The target was the translation initiation inhibitor YjgF from Acetobacter.

Target sequence: MHFLNMVNPAQSQYGAHSSGIGRVEHVSGGLRLTGLRSGAPEGQSMAEQCQEALDHGLAALRAQGLSLSDVTRVVYLIANAAEFHTCAPILRHMFSSIAPSVTLIWVKALPAPHADIEFEFCIEADEQAD

Starting minibinder sequence: MSKRKIRVRIIQKGDEVEFFIEINRGLPRPIRLHAKMEAETKEEILKMVKEIAKYFLEIFGLEEEEEGLRKEIEKLIEEEVEKL

Backbone model:
Amino acid sequence: MHFLNMVNPAQSQYGAHSSGIGRVEHVSGGLRLTGLRSGAPEGQSMAEQCQEALDHGLAALRAQGLSLSDVTRVVYLIANAAEFHTCAPILRHMFSSIAPSVTLIWVKALPAPHADIEFEFCIEADEQAD
Amino acid sequence: MSKRKIRVRIIQKGDEVEFFIEINRGLPRPIRLHAKMEAETKEEILKMVKEIAKYFLEIFGLEEEEEGLRKEIEKLIEEEVEKL
């Protein structure tokens, strides 16, 4: 018997300081930080939204005691295919040394109005290391 | 010496095309790309998939670290598109 109304005791503080952006989801063998997006995308370029979304992702990782180097996969939800190329320098700066797995999903629209891009950071628990 | 393994797959389901790259470099996690797009012709698919692969390699800085990687991926892409 589950009661999931507004109660989320394990993850309630994540993203609170940055306007509630981002959720922590515990999944089989790992952790997902989802809903990483600009908090105010109207009037922002896609590159600006990308930078803000990633900043929220970094804050969410920090709240978990993690760093970007712990991220094993990044999911990109892309609603603005024409402008995505403008994000490349930001993404290269952020991820080139870490090389997480990449999932790119082009979508017709994101739930947040005016949102061009949204991220998920996946932290997959490693099996016992050799 | 690293023995890398690259898999490229392109799957067309009606108007939807799925594109996959997996680069296994002997590290604990392979580098994976998964992309979904809409495309109608082989020429459109080829152009879009090569552009996506270019962005993927740029994001990871892989062209600078892995000589010949882009050409190998483009060859695999061409082979997969011919199967469609």

All structures and changes in binding described here were predicted by computation, and none was measured.

### Mutant 1

With R32L and Y55W, the binder far outperformed the starting sequence in silico. Position 32, on binder strand 3, kept its backbone hydrogen bond to target V102, and the leucine added packing against target S101. On binder helix 1, Y55 had lain against target F84 and H85, whereas W55 retained F84. Added nonpolar surface may have helped, although neither edit was tested alone. This mutant became the parent sequence.

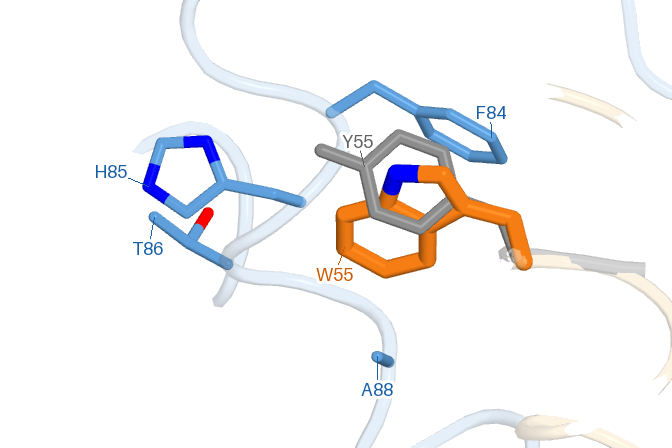
Y55W with target F84, H85, T86 and A88, showing the old side chain in gray, the new one in orange and target residues in blue. The close-ups each come from a single predicted structure, whose polar contacts are dashed; the text goes by what most predictions agree on, which may be fewer bonds.

### Mutant 2

The helix 1 pair I59S and F60Y was inferior to the parent sequence by the score and was dropped. Serine only grazed target L91 and R92, against which I59 had packed. Y60 gained a hydrogen bond to the backbone of target P100 but lost F95, and binder L33 lost target L104. The lost nonpolar contact plausibly outweighed the new bond.

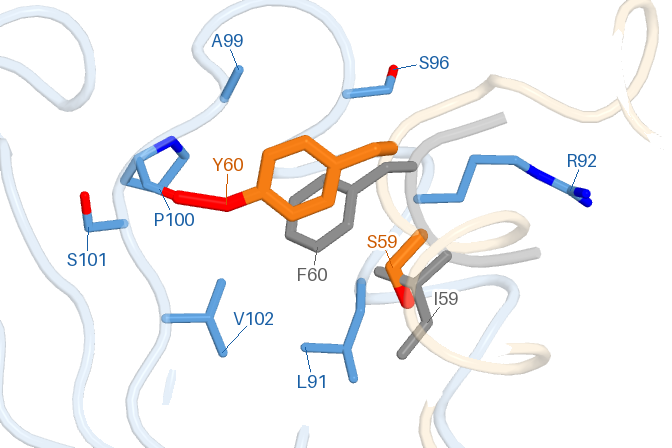
I59S and F60Y with target L91, R92, A99, P100 and V102.

### Mutant 3

F56Y performed on a par with the parent sequence and was not adopted. Either ring rested on target V102 from helix 1, suggesting that the hydroxyl was tolerated but added little.

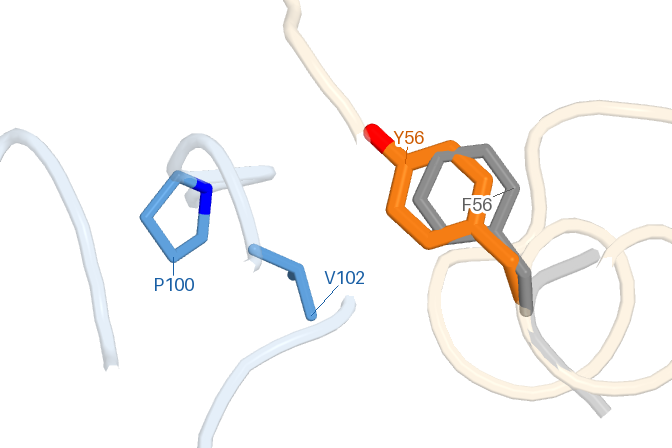
F56Y with target P100 and V102.

### Mutant 4

E58R, on helix 1, underperformed in silico and was discarded. Both residues made a hydrogen bond involving backbone with target R92, so the contacts did not explain the decline. Repulsion between the two arginines is one possibility.

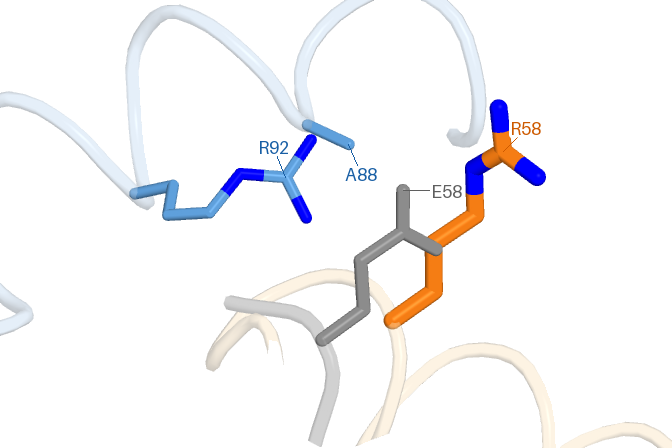
E58R with target A88 and R92.

### Mutant 5

By the score, F60I was inferior, and the parent sequence stood. Binder F60 had covered target F95, A99, P100 and V102, while isoleucine merely brushed S96, P100 and V102. The shorter, branched side chain probably reached this largely nonpolar patch poorly, and a new contact between binder I59 and target Y76 did not compensate.

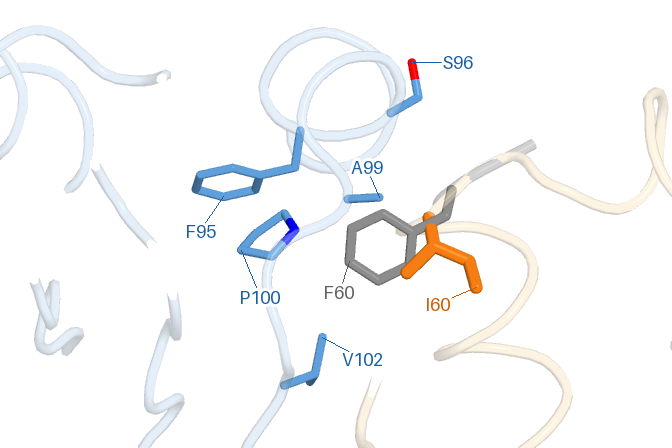
F60I with target F95, S96, A99, P100 and V102.

### Mutant 6

M37F outperformed the parent sequence in silico and was carried forward. On strand 3, M37 had made no lasting contact, whereas F37 packed against target W106, as binder M48 now did too. Pairing two aromatic rings appeared to be worth more than the packing that binder L33 lost at target V102 and L104.

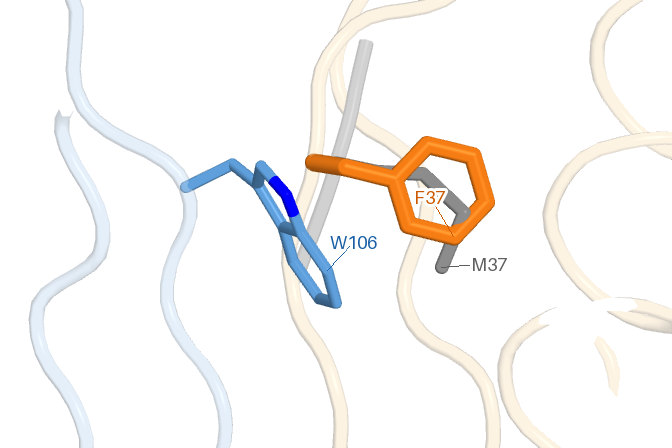
M37F with target W106.

### Mutant 7

Combining L32I with E58Y gave an inferior score, and neither was kept. I32 preserved the backbone bond to target V102, and Y58 packed against target A88 and R92, which E58 had hardly reached. However, binder W55 exchanged target Y76, L91 and V102 for W106, a shift that may have cost more than the tyrosine supplied.

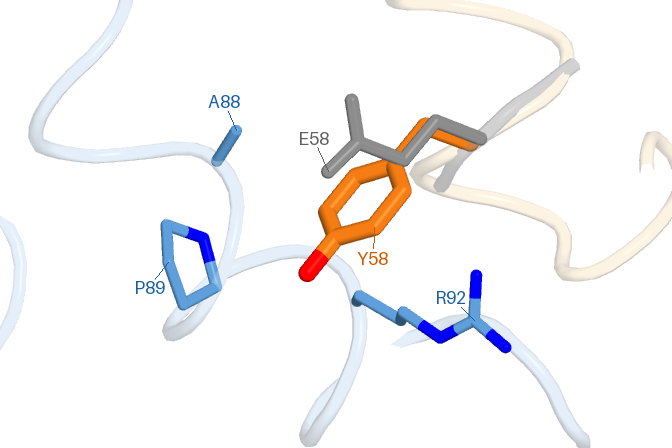
E58Y with target A88, P89 and R92.

### Mutant 8

E51L underperformed in silico and was set aside. Neither residue at this helix 1 position engaged the target steadily, so the effect was presumably indirect. Binder L33 regained target V102 and L104, but binder W55 lost target Y76, L91 and V102 while picking up H85.

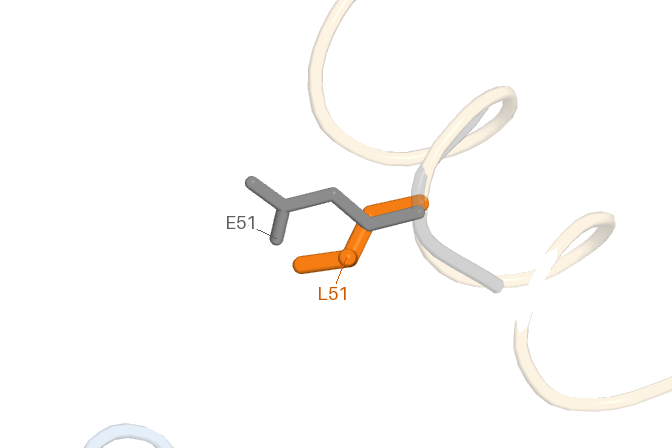
E51L, with no target residue near enough to be drawn.

### Mutant 9

M48R left the score essentially level, and the parent sequence was retained. The methionine's packing on target W106 dwindled to a light touch with arginine, while binder L33 regained target V102. Close contact from position 48 thus seemed dispensable.

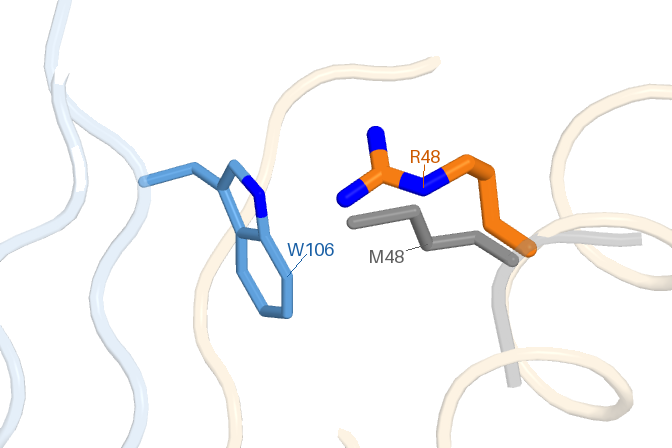
M48R with target W106.

### Mutant 10

The mutant carrying L32I and I59W was inferior by the score and went no further. I32 kept its bond to target V102 and added a backbone hydrogen bond with S101. Like I59, W59 contacted target A88 and L91, but it gained F84 and gave up R92. Either edit could have been responsible, since L32I had also been present in mutant 7.

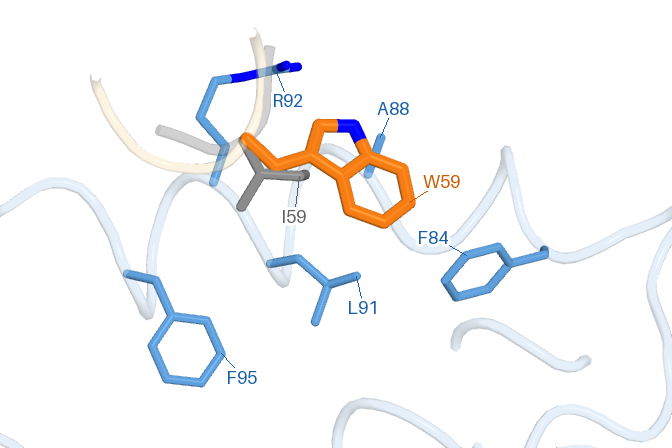
I59W with target F84, A88, L91, R92 and F95.

### Mutant 11

Together, R29E and F37L underperformed by a wide margin in silico and were rejected. Binder loop residue R29 had skimmed target T72, A99 and D126, whereas E29 held no contact. L37 did not maintain the packing on target W106, which also lost its backbone bond to binder K36 and its contact with binder M48. Binder W55 lost target L91 as well. Loosening around W106 was a likely cause, though a negative charge near D126 may have contributed.

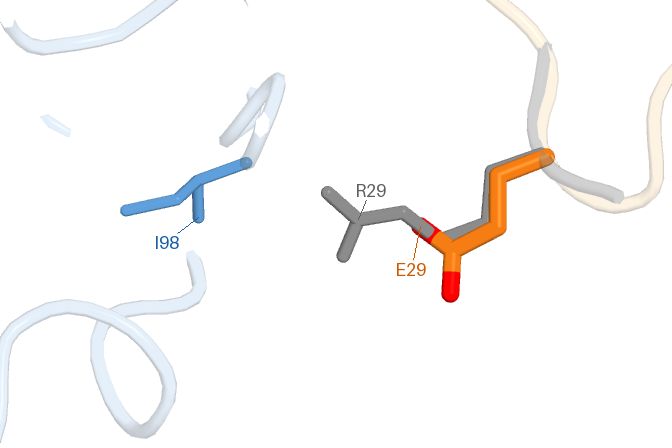
R29E with target I98, the old binder being superimposed on the new pose.

### Mutant 12

L33F, on strand 3, proved far inferior by the score and was not retained. Phenylalanine packed against target V102 and L104, which leucine had touched only lightly, and binder E58 gained a backbone hydrogen bond with target R92. Yet binder W55 lost target V102, and binder I59 lost target R92. The larger ring may have crowded the space between strand 3, helix 1 and the target.

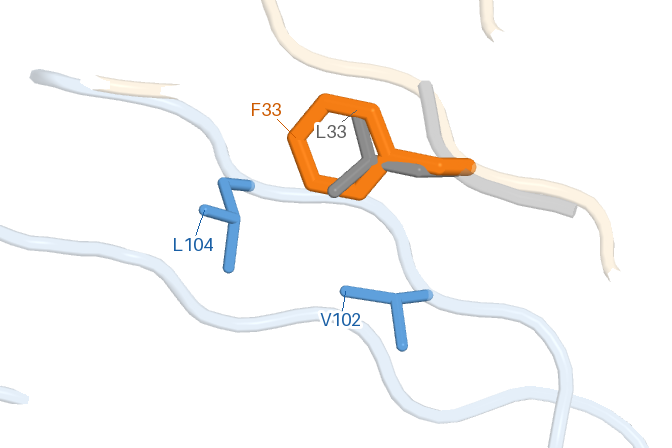
L33F with target V102 and L104.

### Mutant 13

A mutant with L33F, A35L, K36F and F56Y greatly underperformed in silico and was discarded. F33 contacted target L104, and position 35 moved from L104 to W106. F36 lacked the backbone bonds that K36 had made to target L104 and W106. On helix 1, Y56 scarcely reached target V102, and W55 lost target Y76, F84 and L91. Bulk on strand 3 may have pried the paired strands apart, although L33F alone had sufficed for a large decline.

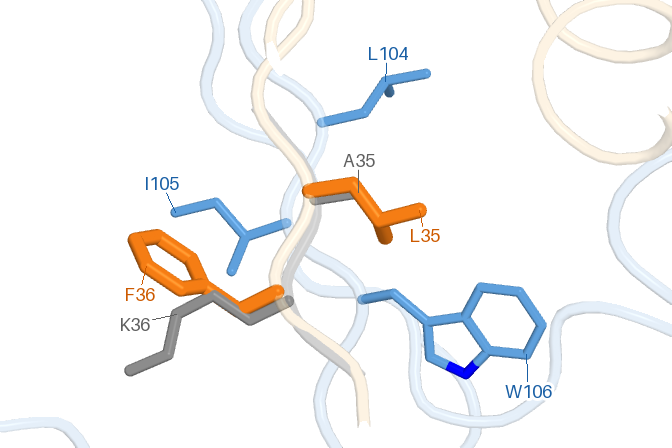
K36F and A35L with target L104, I105 and W106, the old binder being superimposed on the new pose.

### Mutant 14

F56D with I59L was far inferior by the score, leaving the parent sequence in place. D56 lost the ring's contact with target V102, and L59 kept target L91 but not A88 or R92. Binder W55 also left target Y76, V102 and L104. A carboxylate is costly to bury and probably suited this nonpolar site poorly, but its effect was not isolated.

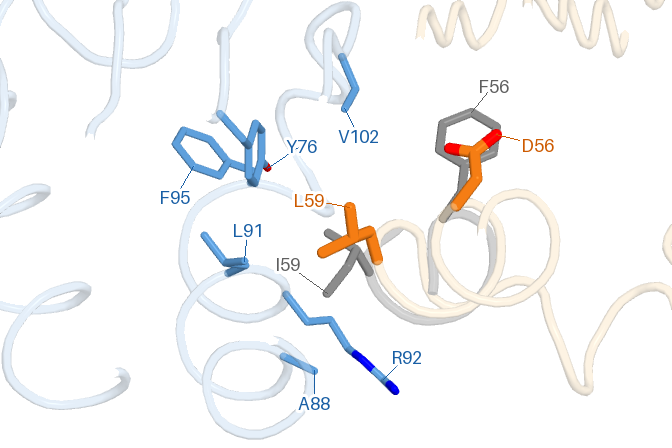
F56D and I59L with target Y76, A88, L91, R92 and V102.

### Mutant 15

The combination of L32Y, H34E, I52Y and I59Q underperformed severely in silico and was dropped. In the parent sequence, L32 and H34 had paired with the target strand, I52 had met target W106, and I59 had met target A88, L91 and R92. The mutant could not be placed reliably on the target, so no contact could be singled out as the cause.

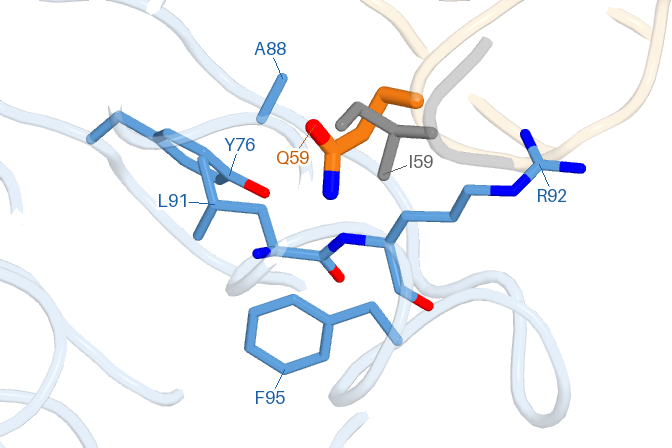
I59Q with target Y76, A88, L91, R92 and F95.

### Mutant 16

I21L, K36I, M48R and F60M jointly gave a superior score, and all four entered the parent sequence. I36 kept the backbone bonds to target L104 and W106 and added packing on I105, consistent with isoleucine's nonpolar character and preference for strands. L21, on strand 2, made no stable target contact, like I21 before it. R48 only grazed target W106, and M60 retained just target A99 from the patch F60 had covered. Binder L33 regained target V102 and L104, while binder W55 lost target L91. The gain could not be assigned to one edit, though M48R alone had been neutral.

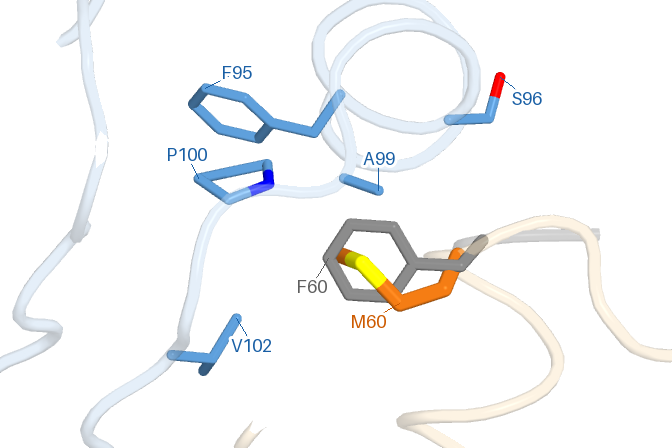
F60M with target F95, S96, A99, P100 and V102.

### Mutant 17

Applied to the new parent sequence, E51L again underperformed in silico and was not kept. Position 51 had no steady target contact before or after, and binder I59 lost target R92. The contacts explained little, but glutamate may have served the binder's own helix surface better.

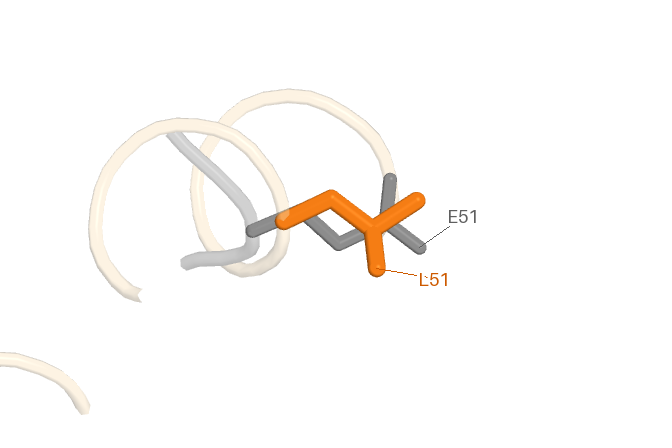
E51L, with no target residue within drawing range.

### Final design

Mutant 16 was the best overall and far outperformed the starting sequence in silico, with a confidently predicted interface. It carried I21L, R32L, K36I, M37F, M48R, Y55W and F60M.

Final sequence: MSKRKIRVRIIQKGDEVEFFLEINRGLPRPILLHAIFEAETKEEILKRVKEIAKWFLEIMGLEEEEEGLRKEIEKLIEEEVEKL

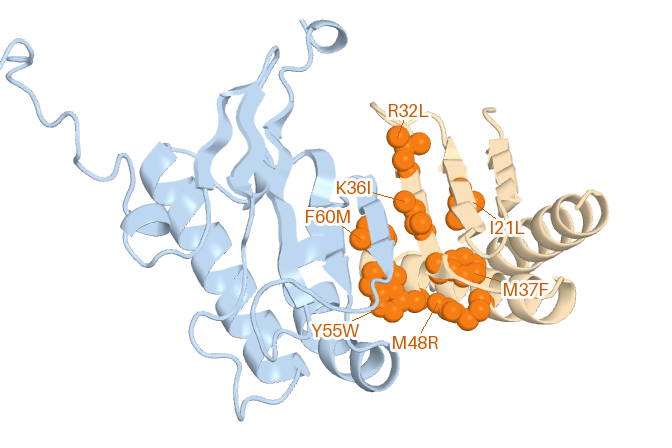
The final complex, with the target in pale blue, the binder in pale orange and side chains differing from the start as orange spheres.

The predictions favored a binder strand whose backbone, at positions 32, 34 and 36, paired with target V102, L104 and W106. Along it, they favored modest nonpolar side chains facing target V102 and L104 (binder L33 and A35) and an aromatic ring at 37 against target W106. Binder L32 and I36 also belonged to improved designs, though only alongside other edits.

On helix 1, the preferred face was largely hydrophobic: I52 on target W106, W55 on target Y76, F84 and L104, an aromatic residue at 56 on target V102, I59 on target A88, L91 and R92, and phenylalanine or methionine at 60 near target A99. Binder E58 completed it with a salt bridge to target R92.

As single edits, the predictions disfavored phenylalanine at 33, leucine at 51, arginine at 58 and isoleucine at 60. Evidence from combined edits also argued against a charge at 56, replacement of I59 and added bulk at 35 and 36. New local contacts often failed to improve predicted binding when binder W55 lost much of its packing.